Single replacements in a minibinder against a folate pathway kinase

The target was 2-amino-4-hydroxy-6-hydroxymethyldihydropteridine diphosphokinase, an enzyme of folate biosynthesis. The site lay mostly toward the C-terminal end of the sequence used, where helices, strands and loops formed a surface with both hydrophobic and charged side chains.

Target sequence: MPFSHDQIPPMENDTPKAHQVFLALGTNLGERKQNLEAALHQLSKNIEIKQVSSIYETEPVGYADQPNFFNLVCSGQTMLPVDKLHQETQKIEQQLGRQPSFRNGPRLIDIDILFYDQAYIERATLIIPHPRLHERAFVLAPLAEIAPDYLHPTLGKSARELLDTVNVQGFFVSIPNHRAAC

The starting design was a helical minibinder of 74 residues: SKEVRDAERLVKTAETEFNKLNPKNQKRFKQILKDLKKEFKRHKKTKASKSALIKLNKKLFKFVVDLIMTAIAE

All structures and binding outcomes described here were predicted by a computer model, and none was measured in an experiment.

Two binder helices met the target. On helix 1, K2 and R9 formed salt bridges with target E59 and E57, while D6, R9 and L10 gathered around target F172. Helix 3 laid a row of side chains, from I54 to I72, across target residues that included A141, E145, V168 and V173. Each mutant carried one replacement and was compared with the parent, meaning the best design up to that point.

The first mutant, L21E, scored about the same as the parent and was not kept. Position 21 lay in a binder loop, where neither leucine nor glutamate made lasting contact with the target. That probably explained why trading a hydrophobic side chain for a charged one mattered so little.

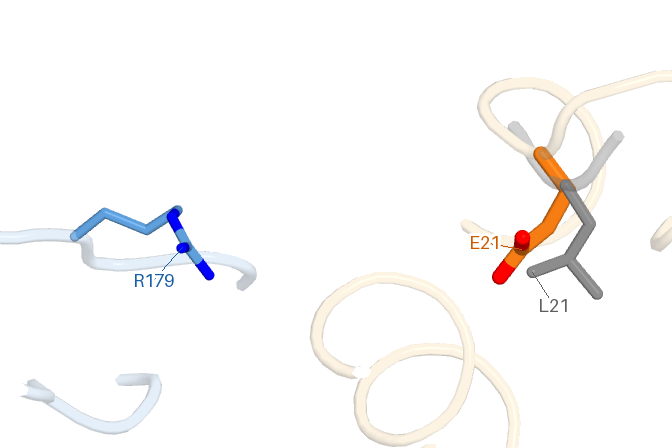
Binder L21E near target R179, with the old side chain in gray, the new one in orange and the target in blue. Throughout, dashed lines are the polar contacts of just the one model drawn; the description keeps to bonds found in a majority of the models.

D6G, on helix 1, scored far below the parent. The aspartate had rested against target F172, although it also sat near the like charge of target E59. With glycine, the model could not place the binder reliably. Glycine offers no side chain for packing and tends to destabilize helices, and these costs may have outweighed any relief from repulsion.

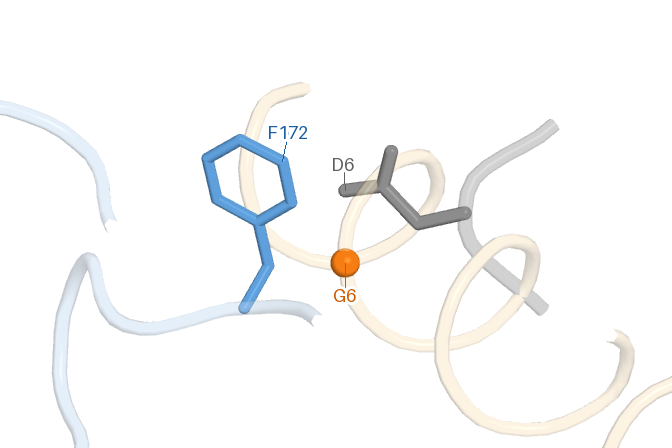
Binder D6G with target F172.

On helix 3, F61L also fell far below the parent. The phenylalanine had nestled among target Y56, A141, V168, F171 and F172, whereas the leucine mutant yielded no dependable model of the complex. Leucine is hydrophobic too, but it is smaller and lacks a flat ring, so it probably could not fill this pocket.

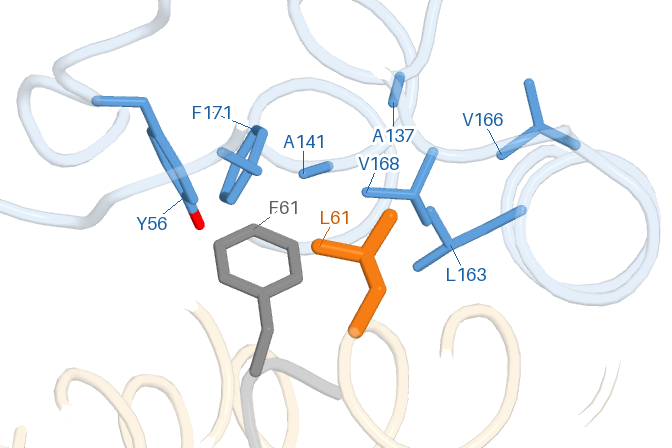
Binder F61L among target Y56, A141, V168 and F171.

The I72Y mutant scored below the parent. Near the end of helix 3, isoleucine had touched target E145 and H178, but tyrosine lay against target R179 instead. Elsewhere, binder K58 lost its hydrogen bond to target N167. The larger ring seemed to fit poorly where isoleucine had been, and the replacement was dropped.

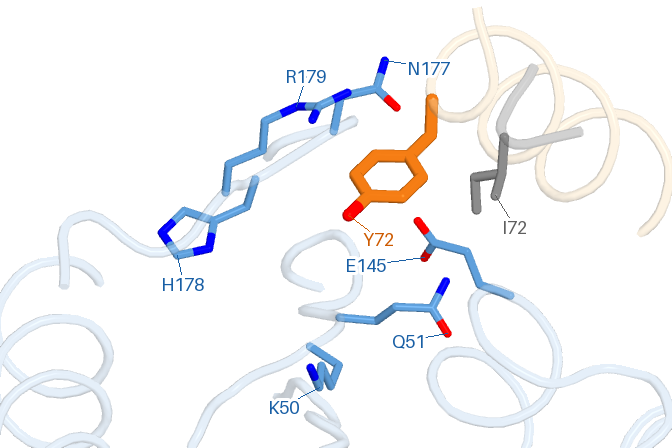
Binder I72Y with target E145, H178 and R179.

V64W put the design far below the parent. Valine, in the middle of helix 3, had sat against target V173, and with tryptophan the binder's placement became uncertain. A likely reason was crowding, since a space suited to valine seldom accepts two fused rings without pushing the partners apart.

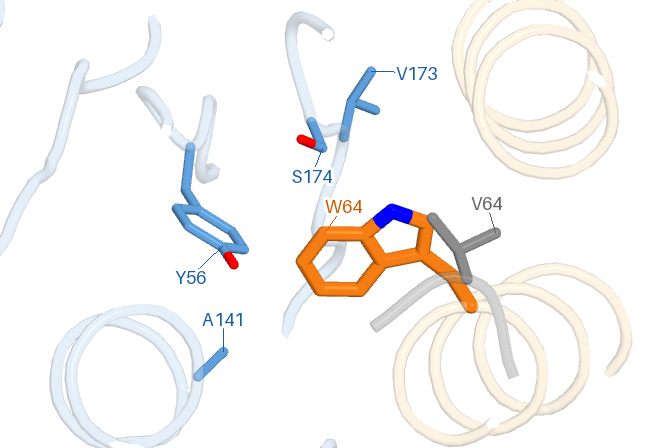
Binder V64W beside target Y56, A141, V173 and S174.

With K2H, the mutant scored far below the parent, which was still the starting design. Lysine at the start of helix 1 had paired with target E59, and the mutant gave no trustworthy bound arrangement. Histidine is shorter and mostly uncharged at neutral pH, so it was probably a poor substitute in that salt bridge.

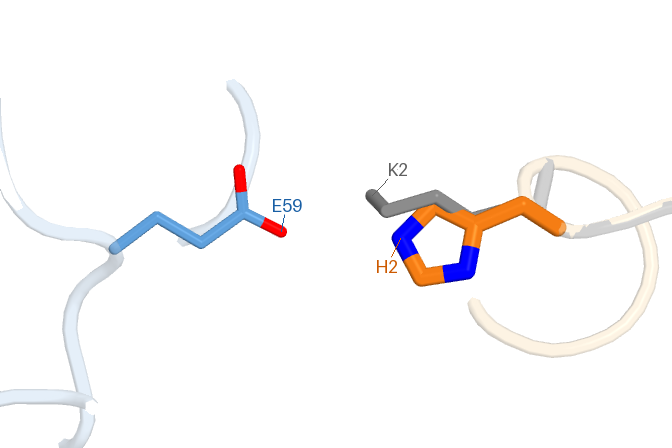
Binder K2H near target E59, with the mutant laid onto the parent's pose.

K62L scored far above the parent and was carried forward. Lysine at this helix 3 position had leaned on target V168, while leucine met target L163. Its neighbours changed their contacts too. Binder K58 exchanged its hydrogen bond to target N167 for bonds to the backbone of target D164 and V166, and binder D66 gained a salt bridge with target R160. Pairing two leucines plausibly suited this nonpolar patch better and let the helix settle where those polar contacts could form. The effect of one replacement thus reached well beyond its own side chain.

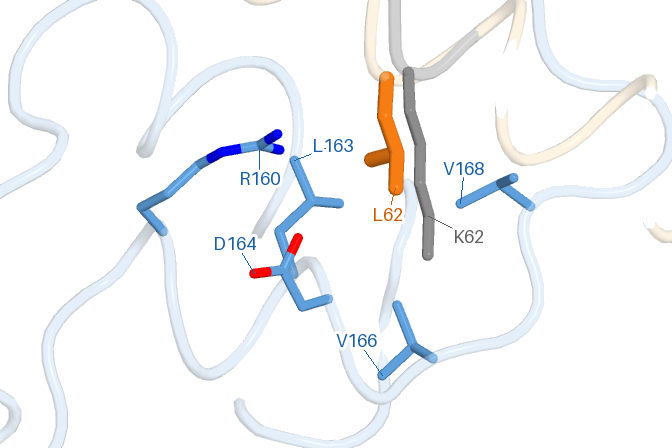
Binder K62L with target R160, L163, D164, V166 and V168.

Made on the new parent, N19K scored about level with it and was set aside. Neither asparagine nor lysine at this helix 1 position engaged the target steadily, so the added charge apparently had nothing there to attract or repel.

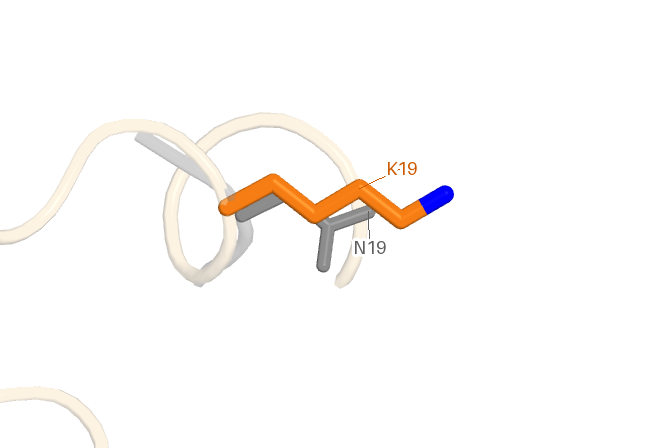
Binder N19K, with no target residue close enough to be drawn.

F61I came in far below the parent. The contacts of phenylalanine with target Y56, A141, V168, F171 and F172 gave way to a complex that could not be predicted with confidence. Isoleucine had now fared like leucine, which suggested that the pocket called for the size and shape of the ring as well as hydrophobicity.

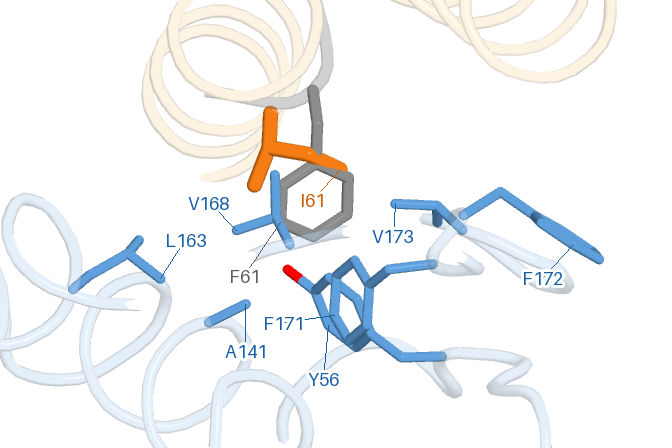
Binder F61I among target Y56, A141, V168, F171 and F172.

K47G left the score essentially unchanged, and the parent stayed. This loop residue had no regular partner on the target before or after the replacement. In contrast to position 6, glycine here removed no interface contact, and loops generally accommodate its flexibility better than helices do.

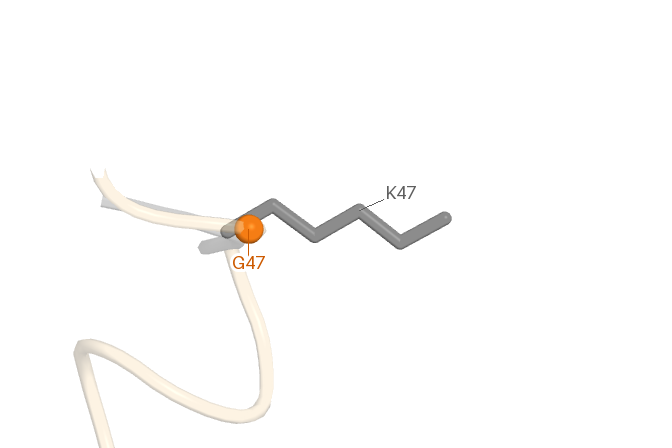
Binder K47G, with no part of the target near enough to appear.

The I54H mutant scored on a par with the parent and was not adopted. Isoleucine on helix 3 had lain against target Q169, and histidine kept that contact while adding a hydrogen bond to the same residue. The new bond may have done little more than replace bonds that both groups would otherwise make with water.

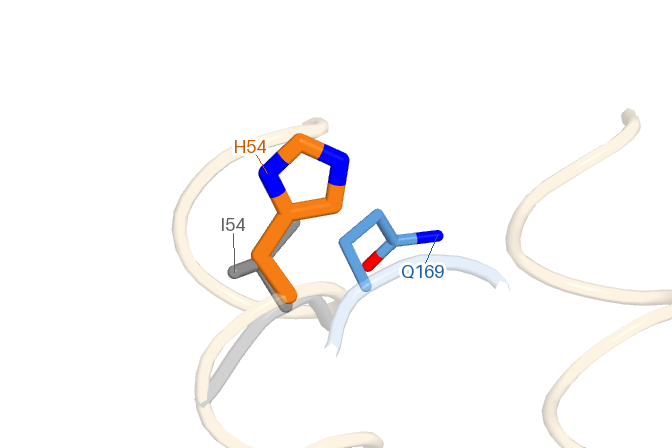
Binder I54H beside target Q169.

I68L scored above the parent, and this mutant, which also carried K62L, became the new parent. Leucine preserved the contacts of isoleucine with target E145 and V173 and additionally reached target P176. The two side chains have the same atoms, but leucine branches farther from the backbone, which probably matched the surface opposite this part of helix 3 more closely. Its greater preference for helices may also have helped.

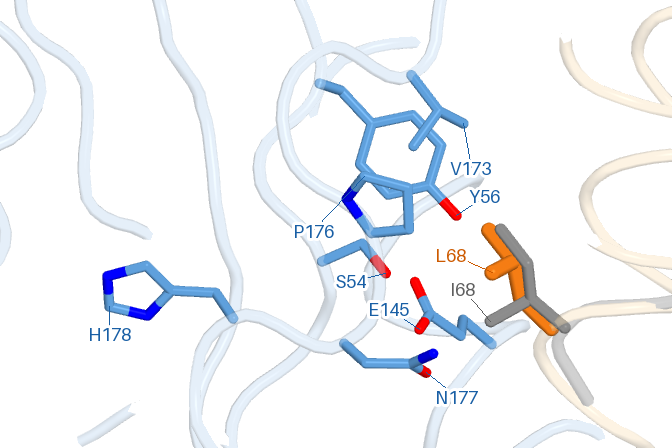
Binder I68L with target E145, V173 and P176.

For K58R, the score was much like the parent's, so lysine remained. Arginine made the same hydrogen bonds to the backbone of target D164 and V166 and rested on target V168 as before. Either long, positive side chain appeared able to supply a nonpolar stem and a tip that donated hydrogen bonds.

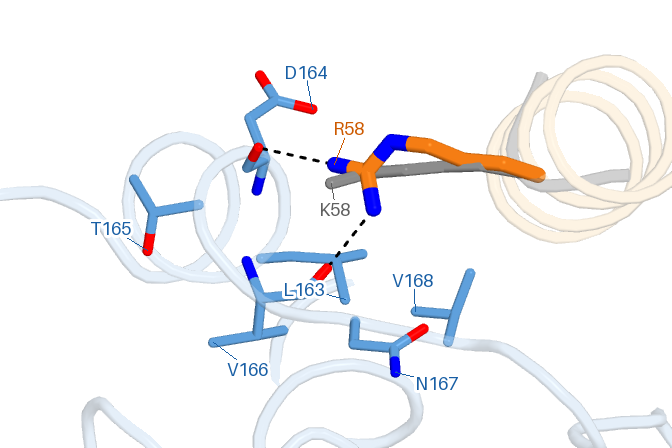
Binder K58R with target D164, V166 and V168.

F61Y scored far below the parent. Tyrosine still touched target Y56, A141, V168, F171 and F172, so the contacts alone did not explain the drop. Its hydroxyl may have been crowded, or buried without a good hydrogen bond partner. Together with the leucine and isoleucine mutants, this pointed to a pocket suited to an aromatic ring with no polar addition.

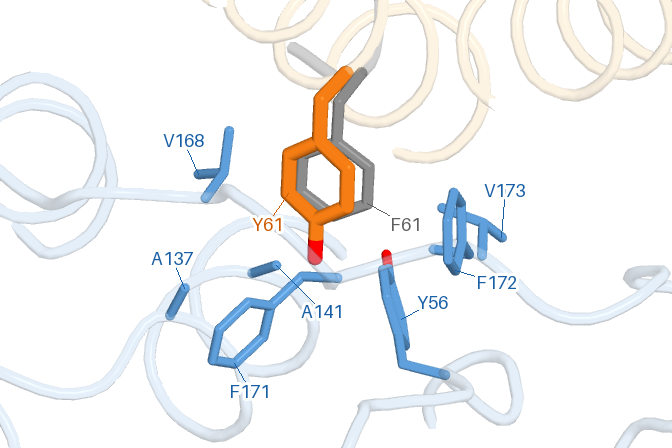
Binder F61Y among target Y56, A137, A141, V168, F171 and F172.

The replacement L68H likewise sent the score far below that of the parent. Histidine had the same target neighbours as leucine, E145, V173 and P176, so the reason had to be inferred from chemistry. A polar, rigid ring probably sat less comfortably against valine and proline than either aliphatic side chain had.

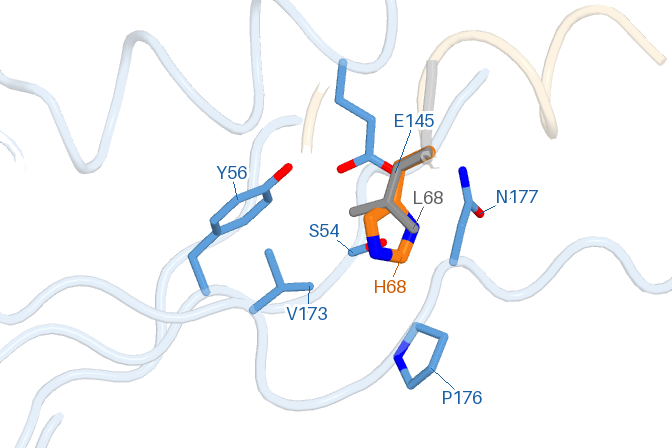
Binder L68H with target E145, V173 and P176.

I54V roughly matched the parent's score and was not retained. Valine stayed against target Q169 and added a hydrogen bond to it through the backbone. With isoleucine, histidine and valine all performing similarly, position 54 appeared tolerant of changes in size and polarity.

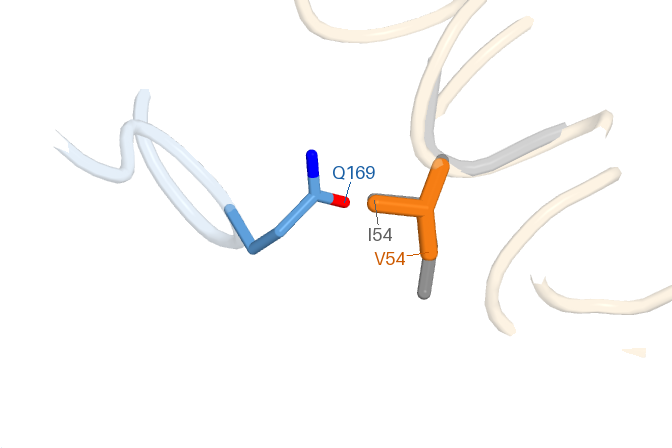
Binder I54V beside target Q169.

The best design overall carried K62L and I68L. It scored far above the starting design, and its interface was predicted with confidence.

Final sequence: SKEVRDAERLVKTAETEFNKLNPKNQKRFKQILKDLKKEFKRHKKTKASKSALIKLNKKLFLFVVDLLMTAIAE

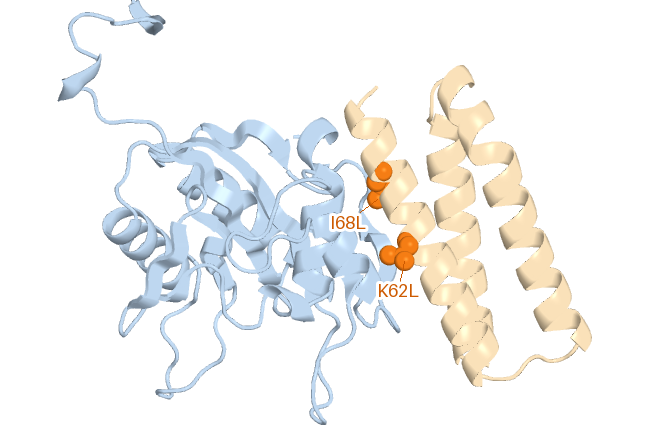
The whole final complex, with the target in pale blue, the binder in pale orange and the side chains introduced by K62L and I68L as orange spheres.

Against this target, the predictions favored a closely fitted hydrophobic face on binder helix 3. That meant phenylalanine at 61 in the pocket around target Y56 and F171, leucine at 62 against target L163, a compact valine at 64 against target V173, and leucine at 68 reaching target P176. Polar contacts flanked this face, with lysine or arginine at 58 bonding to the target backbone and binder D66 pairing with target R160. On helix 1, the predictions favored keeping K2 opposite target E59 and D6 against target F172. Binder R9 also paired with target E57, although, like D66, it was never varied.

Binder positions 19, 21, 47 and 54 tolerated the replacements tried. For predicted binding, the changes to avoid were an aliphatic side chain or tyrosine at 61, a bulky ring at 64 or 72, histidine at 2 or 68, and glycine at 6.